Nanobody design against an ArsR-family transcriptional regulator

The target is an ArsR-family DNA-binding transcriptional regulator from Alphaproteobacteria, possibly one domain of it: MDETSALTAFAALSNESRLRVVKALVEAGPDGLSAGEIAERLGATPSRASFHLSALADAGLVTSTKQSRSVRYAVRFEAMGGLARYLLEDCCKGNATARSCCG

The starting nanobody, numbered sequentially like the target, is: QVQLQESGGGLVQAGGSLRLSCAASGRTDNIILYAWFRQTPGKEREFVAAIFTFIGFTLYADSVKGRLTISRGNAKNTVSLQMNVLKPDDTAVYYCAAIRTEDDHGSLYWGQGTQVTVSS

In silico complex, binder last:
């Protein structure tokens, strides 16, 4: 995972609503959830759920799959792993202060 | 600041088990990820396992999958590494790491490390 992708993904996760979305998607497993199901779980409007899902998809943390007539979202676990590795090995290897790893 | 203290390292025979623990203290309120790394002399630090605190999602290096398990400890701000079916190749210093986040910024913290030695 390159630096630009990692910073985008980290920023996407630095939001309480998007953390809740990711949590719901992980709990749902590989079958994932639709935007409507996410909205229901979070007590949010469908448009706010879609906004968060788009931000997560743009960050490469979720995938969307067309299944019949609905779009289902699931966590990209390879991306989660790449982000963890980047934050723990690559970003801060060069004596970066704790604050500068993601700045 | 965050301080990390590893414990539970030691000498164990091949095929045996060991449980490592890491306790976080200080500013622990926004830790989003704990991880374990290991290092043998002359080699780069190797990723072992990680857990995202807010969702419990775990990931593992292929070399340890199915044998090592990362989990949150019973005590607040602790993480554990259960190590089963140990091999001599698992001999290393094991480091606990944590990522703490503040709006768009992250901080990486490391423990001092604990030695695990697996005899053949």
């Amino acid at each position: 995972m390159d630096e630009t992708s990692a910073l985008t993904a980290f920023a996407a996760l630095s939001n309480e609503s998007r953390l809740r979305v990711v949590k719901a998607l992980v709990e749902a497993g590989p079958d994932g959830l639709s935007a409507g199901e996410i909205a229901e779980r979070l007590g949010a409007t469908p448009s706010r759920a879609s906004f968060h899902l788009s931000a997560l998809a743009d960050a490469g943390l979720v995938t969307s799959t067309k299944q019949s007539r609905s779009v289902r979202y699931a966590v990209r676990f390879e991306a989660m792993g790449g982000l963890a590795r980047y934050l723990l090995e690559d970003c801060c290897k060069g004596n970066a202060t704790a604050r500068s790893c993601c700045g | 600041q965050v301080q990390l203290q590893e414990s539970g390292g030691g000498l164990v025979q091949a095929g045996g088990s060991l449980r490592l623990s890491c306790a976080a203290s200080g500013r622990t309120d926004n830790i989003i990820l704990y991880a374990w790394f290991r290092q043998t002399p002359g080699k780069e630090r190797e990723f072992v396992a990680a857990i995202f605190t807010f969702i419990g999602f775990t990931l593992y290096a292929d070399s340890v999958k199915g044998r090592l398990t990362i989990s949150r400890g019973n005590a607040k701000n602790t993480v554990s590494l259960q190590m089963n079916v140990l091999k001599p190749d698992d001999t290393a210093v094991y480091y606990c790491a944590a990522i703490r986040t503040e709006d768009d910024h992250g901080s990486l913290y490391w423990g001092q490390g604990t030695q695990v030695t697996v005899s053949s």

Nothing here is measured in a lab: all structures are predicted, and each effect is judged by a prediction model's interface score.

The first trial swaps Gly106→Pro in the binder's CDR3 loop. The starting design has no reliable placement on the target, so the glycine has no known partners. The variant is a better predicted binder and becomes the parent, the design on which further swaps are made. Proline rests against target Phe10 and Leu87, with backbone hydrogen bonds to target Ser100 and Cys101. Its ring probably supplies nonpolar surface while steadying the loop.

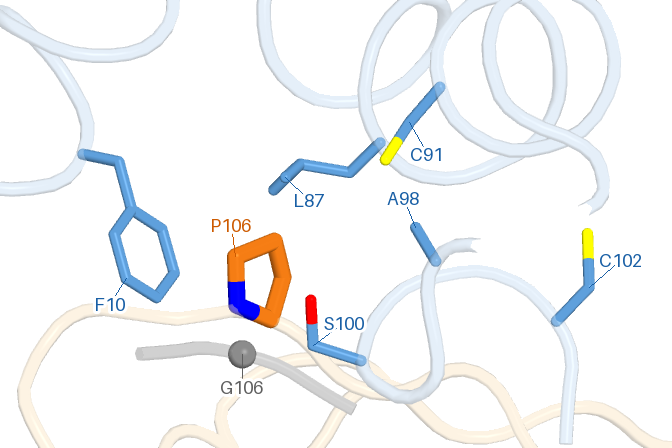
Gly106→Pro near target Phe10, Leu87 and Ser100, with the old side chain gray, the new one orange and target residues blue. Here and below, any dashes link polar atoms that lie close in one sampled model; the text goes by what most predictions agree on, which may be fewer bonds.

Pro106→Gln replaces that ring, the contact with target Phe10 and Leu87. The score is about level, and the parent stays. Glutamine keeps only Leu87, while the pose shifts and binder Phe57 gains target Val26 and Val75, which may compensate.

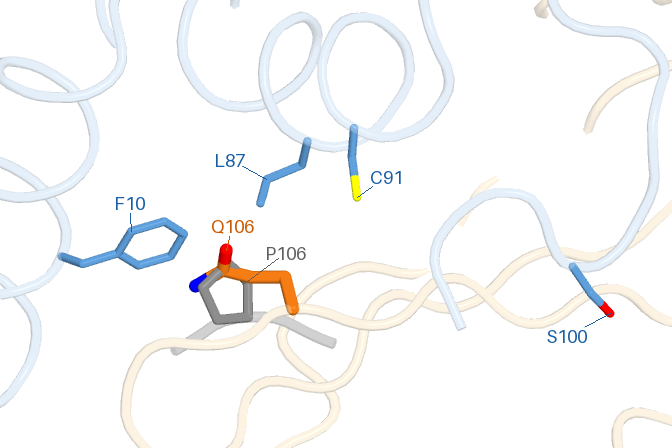
Pro106→Gln near target Phe10, Leu87 and Ser100.

Pro106→Ser puts a small polar residue at the same spot. This is a far poorer predicted binder, with no dependable pose. Serine plausibly lacks both proline's ring and glutamine's reach toward target Leu87.

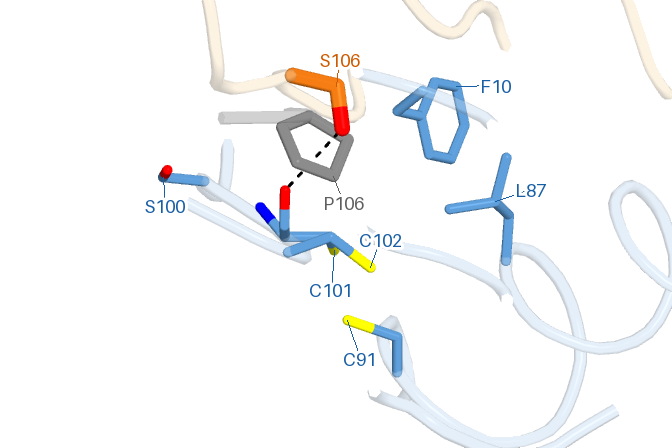
Pro106→Ser near target Phe10, Leu87 and Cys101.

In CDR2, Ile55→Leu changes a residue lying against target Val22 and Lys23. The variant is inferior by the score and cannot be placed with confidence. Leucine is equally large and similarly hydrophobic, so isoleucine's branching close to the backbone may matter.

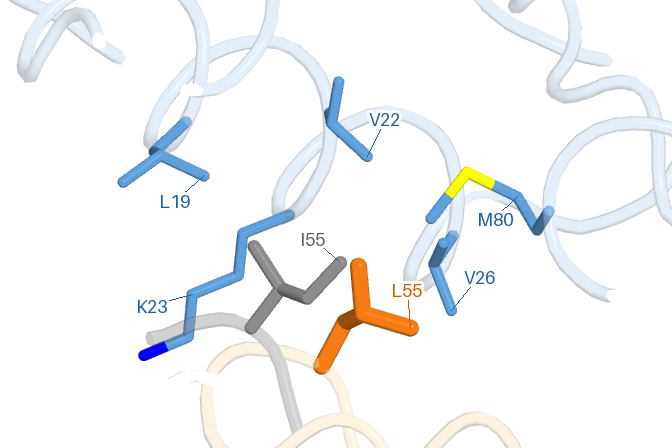
Ile55→Leu near target Val22, Lys23 and Val26.

Leu33→Met/Ile55→Leu pairs that swap with one in CDR1, where Leu33 touches target Ala84 and Leu88. The pair is far inferior by the score, again without a reliable pose. The larger drop hints that flexible methionine adds a cost, though it is never tried alone.

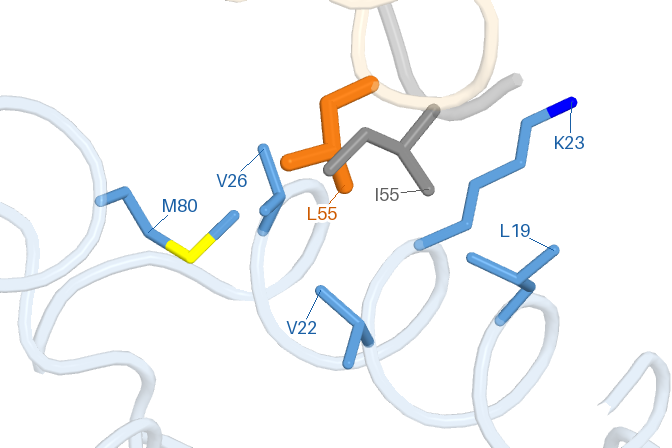
Ile55→Leu, from the double swap, near target Leu19, Val22 and Lys23.

Phe52→Asp replaces a CDR2 ring that sits on target Met80 and Ala84. The result is a much poorer predicted binder with no settled pose. Aspartate likely removes hydrophobic cover and sets a charge against a surface that cannot satisfy it.

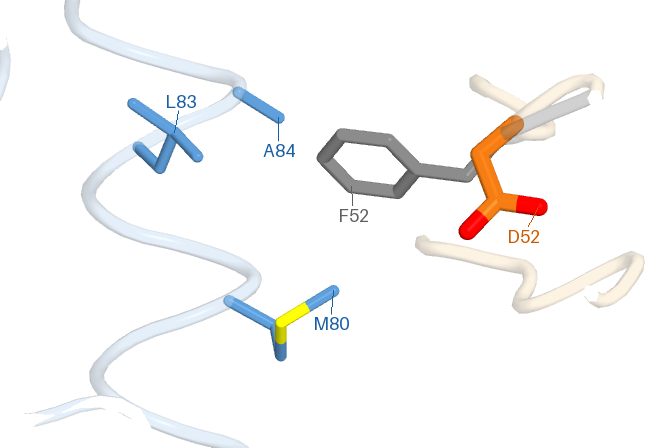
Phe52→Asp, laid onto the parent's pose, near target Met80, Leu83 and Ala84.

Ala50→Val/Leu108→Arg changes a CDR2 residue that grazes target Leu88 and a CDR3 residue against target Cys92 and Cys101. The score hardly moves, so neither is kept. Valine meets target Ala84 and Leu88. Arginine keeps both cysteines, adds target Leu88 and Cys102, and hydrogen-bonds to the Leu88 backbone. Binder Phe47, Leu59 and Pro106 lose contacts, perhaps cancelling these gains.

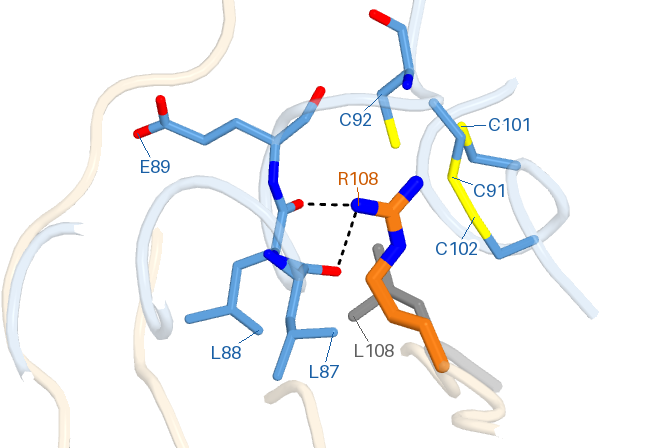
Leu108→Arg near target Leu88, Cys92 and Cys101.

Ile32→Val/Phe57→Leu shortens CDR1's contact with target Phe10 and CDR2's contact with target Phe77 and Met80. The variant is far inferior by the score and has no trustworthy placement. Lost hydrophobic bulk is a likely cause, but the two swaps cannot be separated.

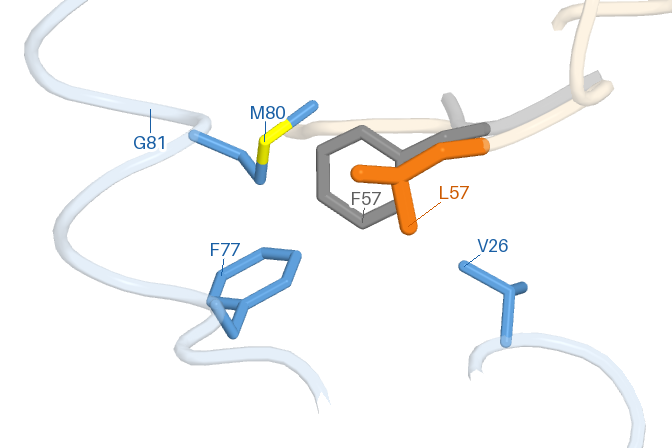
Phe57→Leu near target Val26, Phe77 and Met80.

Ala35→Pro alters a CDR1 residue touching target Leu88. It gives a far poorer predicted binder, and the pose becomes uncertain. This position normally lies in a nanobody β-strand, which proline, lacking a backbone NH, probably disrupts.

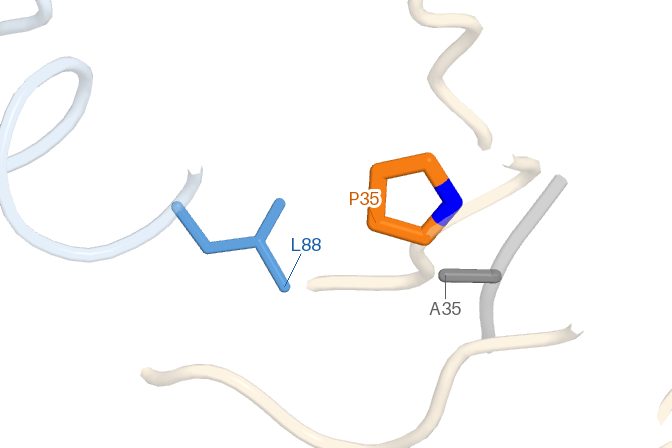
Ala35→Pro near target Leu88.

Ser107→Tyr/Leu108→Met returns to CDR3, where serine brushes target Arg99, Ser100 and Cys101, and leucine contacts target Cys92 and Cys101. The pair is superior by the score and becomes the parent. Methionine lies against target Leu88 and Cys101, while tyrosine finds no stable partner. The pose shifts: binder Ile55 gains target Leu13 and binder Phe57 gains target Val26, although binder Pro106 leaves target Phe10 and Ser100. Better CDR2 seating may explain the gain, which belongs to the pair.

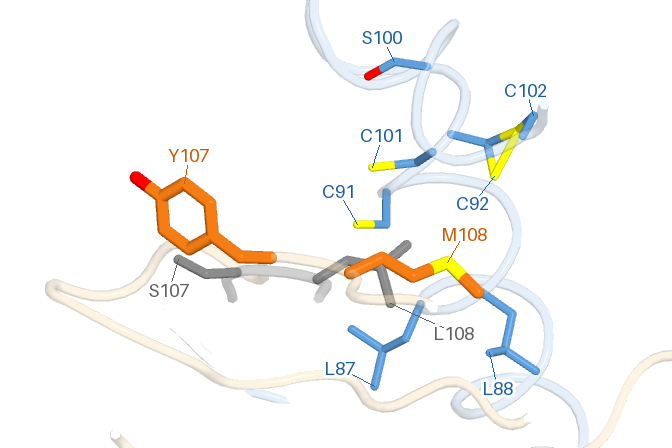
Ser107→Tyr/Leu108→Met near target Leu88, Cys92 and Cys101.

Phe52→Gly removes the side chain now covering target Met80, Leu83 and Ala84. The design is much inferior by the score, with no reliable pose. Since glycine brings no charge, losing the hydrophobic cover seems damaging enough in itself.

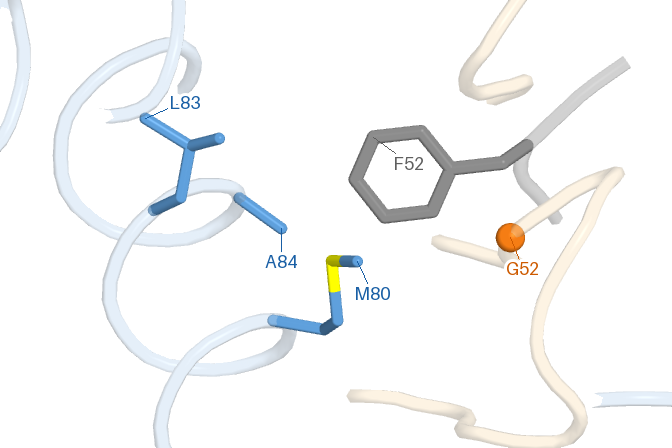
Phe52→Gly near target Met80, Leu83 and Ala84.

Phe52→Met/Met108→Leu changes that ring again and reverts the residue touching target Leu88 and Cys101. The score is essentially unchanged, and the parent stands. Binder Met52 retains target Met80 and Leu83, binder Leu108 makes only glancing contacts, and other CDR2 contacts rearrange. At least in this pairing, position 52 seems to need hydrophobic bulk more than an aromatic ring.

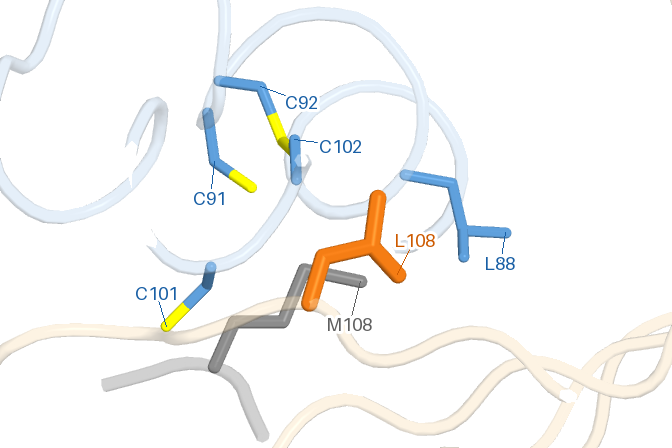
Met108→Leu near target Leu88, Cys92 and Cys101.

Glu102→Ser/Asp104→Gly removes two acids from CDR3. The glutamate has no lasting contact, and the aspartate just reaches target Phe10. The variant is a better predicted binder and is the new parent. Serine still has no steady partner, and glycine skims target Phe10, Ala11 and Ser14. In a shifted pose, binder Phe54 gains target Leu13 and Val22, while binder Ile55 trades target Leu13 and Leu19 for Lys23. Less charge or a more pliable loop might help, but the contacts do not settle why.

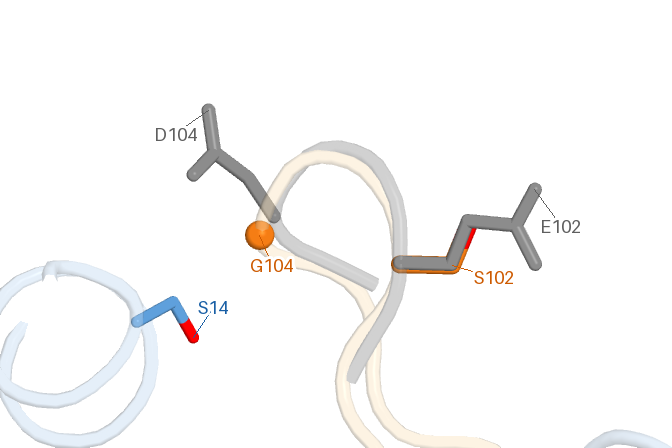
Glu102→Ser/Asp104→Gly near target Ser14, with the old binder laid onto the new pose.

Pro106→Ala trims the residue now against target Phe10, Leu87 and Cys102. It is far inferior by the score. Alanine only brushes target Ala98 and Arg99; binder Ile99 also loses target Phe10, and binder Thr101 loses its hydrogen bond to target Ser14. Like glycine and serine, alanine may be too small to hold the loop against target Leu87.

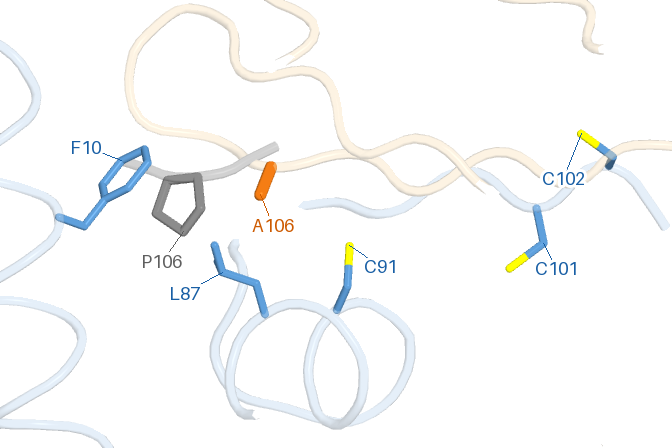
Pro106→Ala near target Phe10, Leu87 and Cys102.

Tyr34→Met changes a CDR1 residue with no consistent target contact. The design is superior by the score and takes over as parent. Methionine makes no steady contact either, though binder Pro106 moves from target Cys102 to Cys101, and binder Tyr107 from target Arg99 to Gly103. Position 34 usually faces a nanobody's core, so the benefit may come indirectly from internal packing.

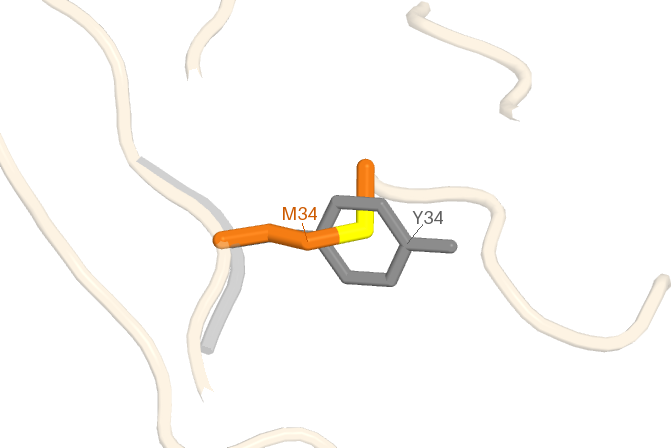
Tyr34→Met, with no target residue close enough to be drawn.

Ala50→Ser adds a hydroxyl to the CDR2 residue grazing target Leu88. The score is about the same, and the swap is not kept. Serine lightly touches target Ala84 and Leu88. Binder Leu59 moves from target Ala84 to Arg85, and binder Tyr60 loses its backbone hydrogen bond to that arginine. Position 50 appears tolerant of modest side chains.

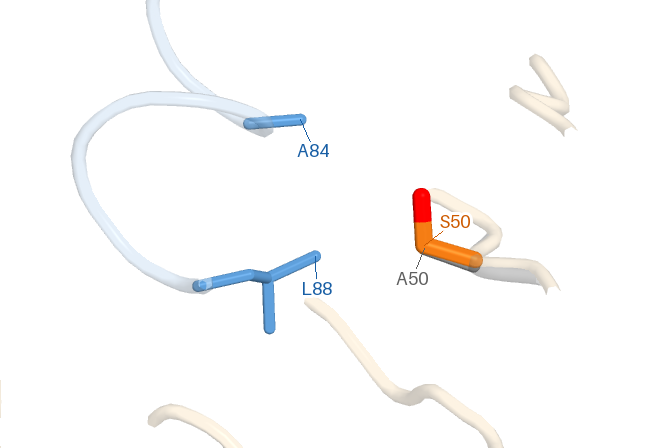
Ala50→Ser near target Ala84 and Leu88.

Gly104→Lys/Tyr107→Phe changes the CDR3 glycine skimming target Phe10, Ala11 and Ser14, and the tyrosine resting on target Gly103. The pair scores on a par with the parent, which is retained. Neither new residue holds a contact, and binder Thr101 loses its bond to target Ser14, suggesting that these peripheral interactions are dispensable.

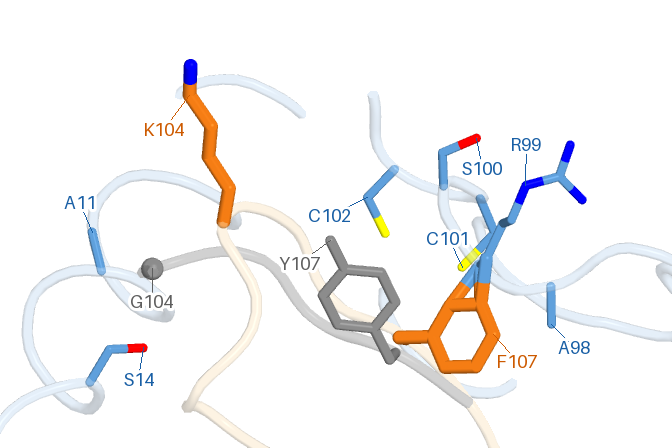
Gly104→Lys/Tyr107→Phe near target Ala11, Ser14 and Ser100.

The best design overall carries Tyr34→Met/Glu102→Ser/Asp104→Gly/Gly106→Pro/Ser107→Tyr/Leu108→Met. It is a far better predicted binder than the start, with a confidently modelled interface: QVQLQESGGGLVQAGGSLRLSCAASGRTDNIILMAWFRQTPGKEREFVAAIFTFIGFTLYADSVKGRLTISRGNAKNTVSLQMNVLKPDDTAVYYCAAIRTSDGHPYMYWGQGTQVTVSS

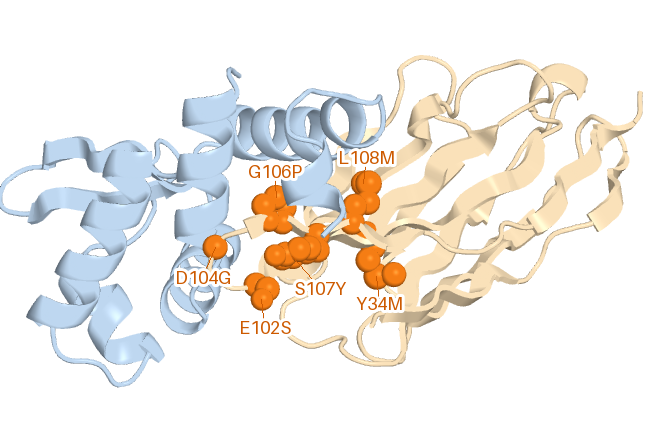
The final complex, with the target pale blue, the binder pale orange and side chains that differ from the start as orange spheres.

The predictions favor hydrophobic side chains fitted to this target's helices. In CDR2, they favor a large nonpolar residue at 52 over target Met80 and Ala84, and isoleucine at 55 against target Val22, Lys23 and Val26. Binder Ile32 and Phe54 cover target Leu19, and binder Phe57 covers target Phe77 and Met80. Target Leu88 is a hub, surrounded by binder Leu33, Ala35, Phe37, Phe47 and Ile99. Several of these binder residues are untested individually.

In CDR3, the predictions favor proline at 106 against target Phe10 and Leu87, with glutamine the only tolerated alternative tried. Binder Pro106 and Met108 both make backbone hydrogen bonds with target Cys101, and binder Met108, Phe37 and Trp110 cover target Cys92. Also favored are methionine at 34, Tyr107 and Met108 together, and removal of the acids at 102 and 104 together.

The predictions disfavor small residues at binder position 106, aspartate or glycine at 52, leucine at 55, proline at 35, and shortening 32 and 57 at once.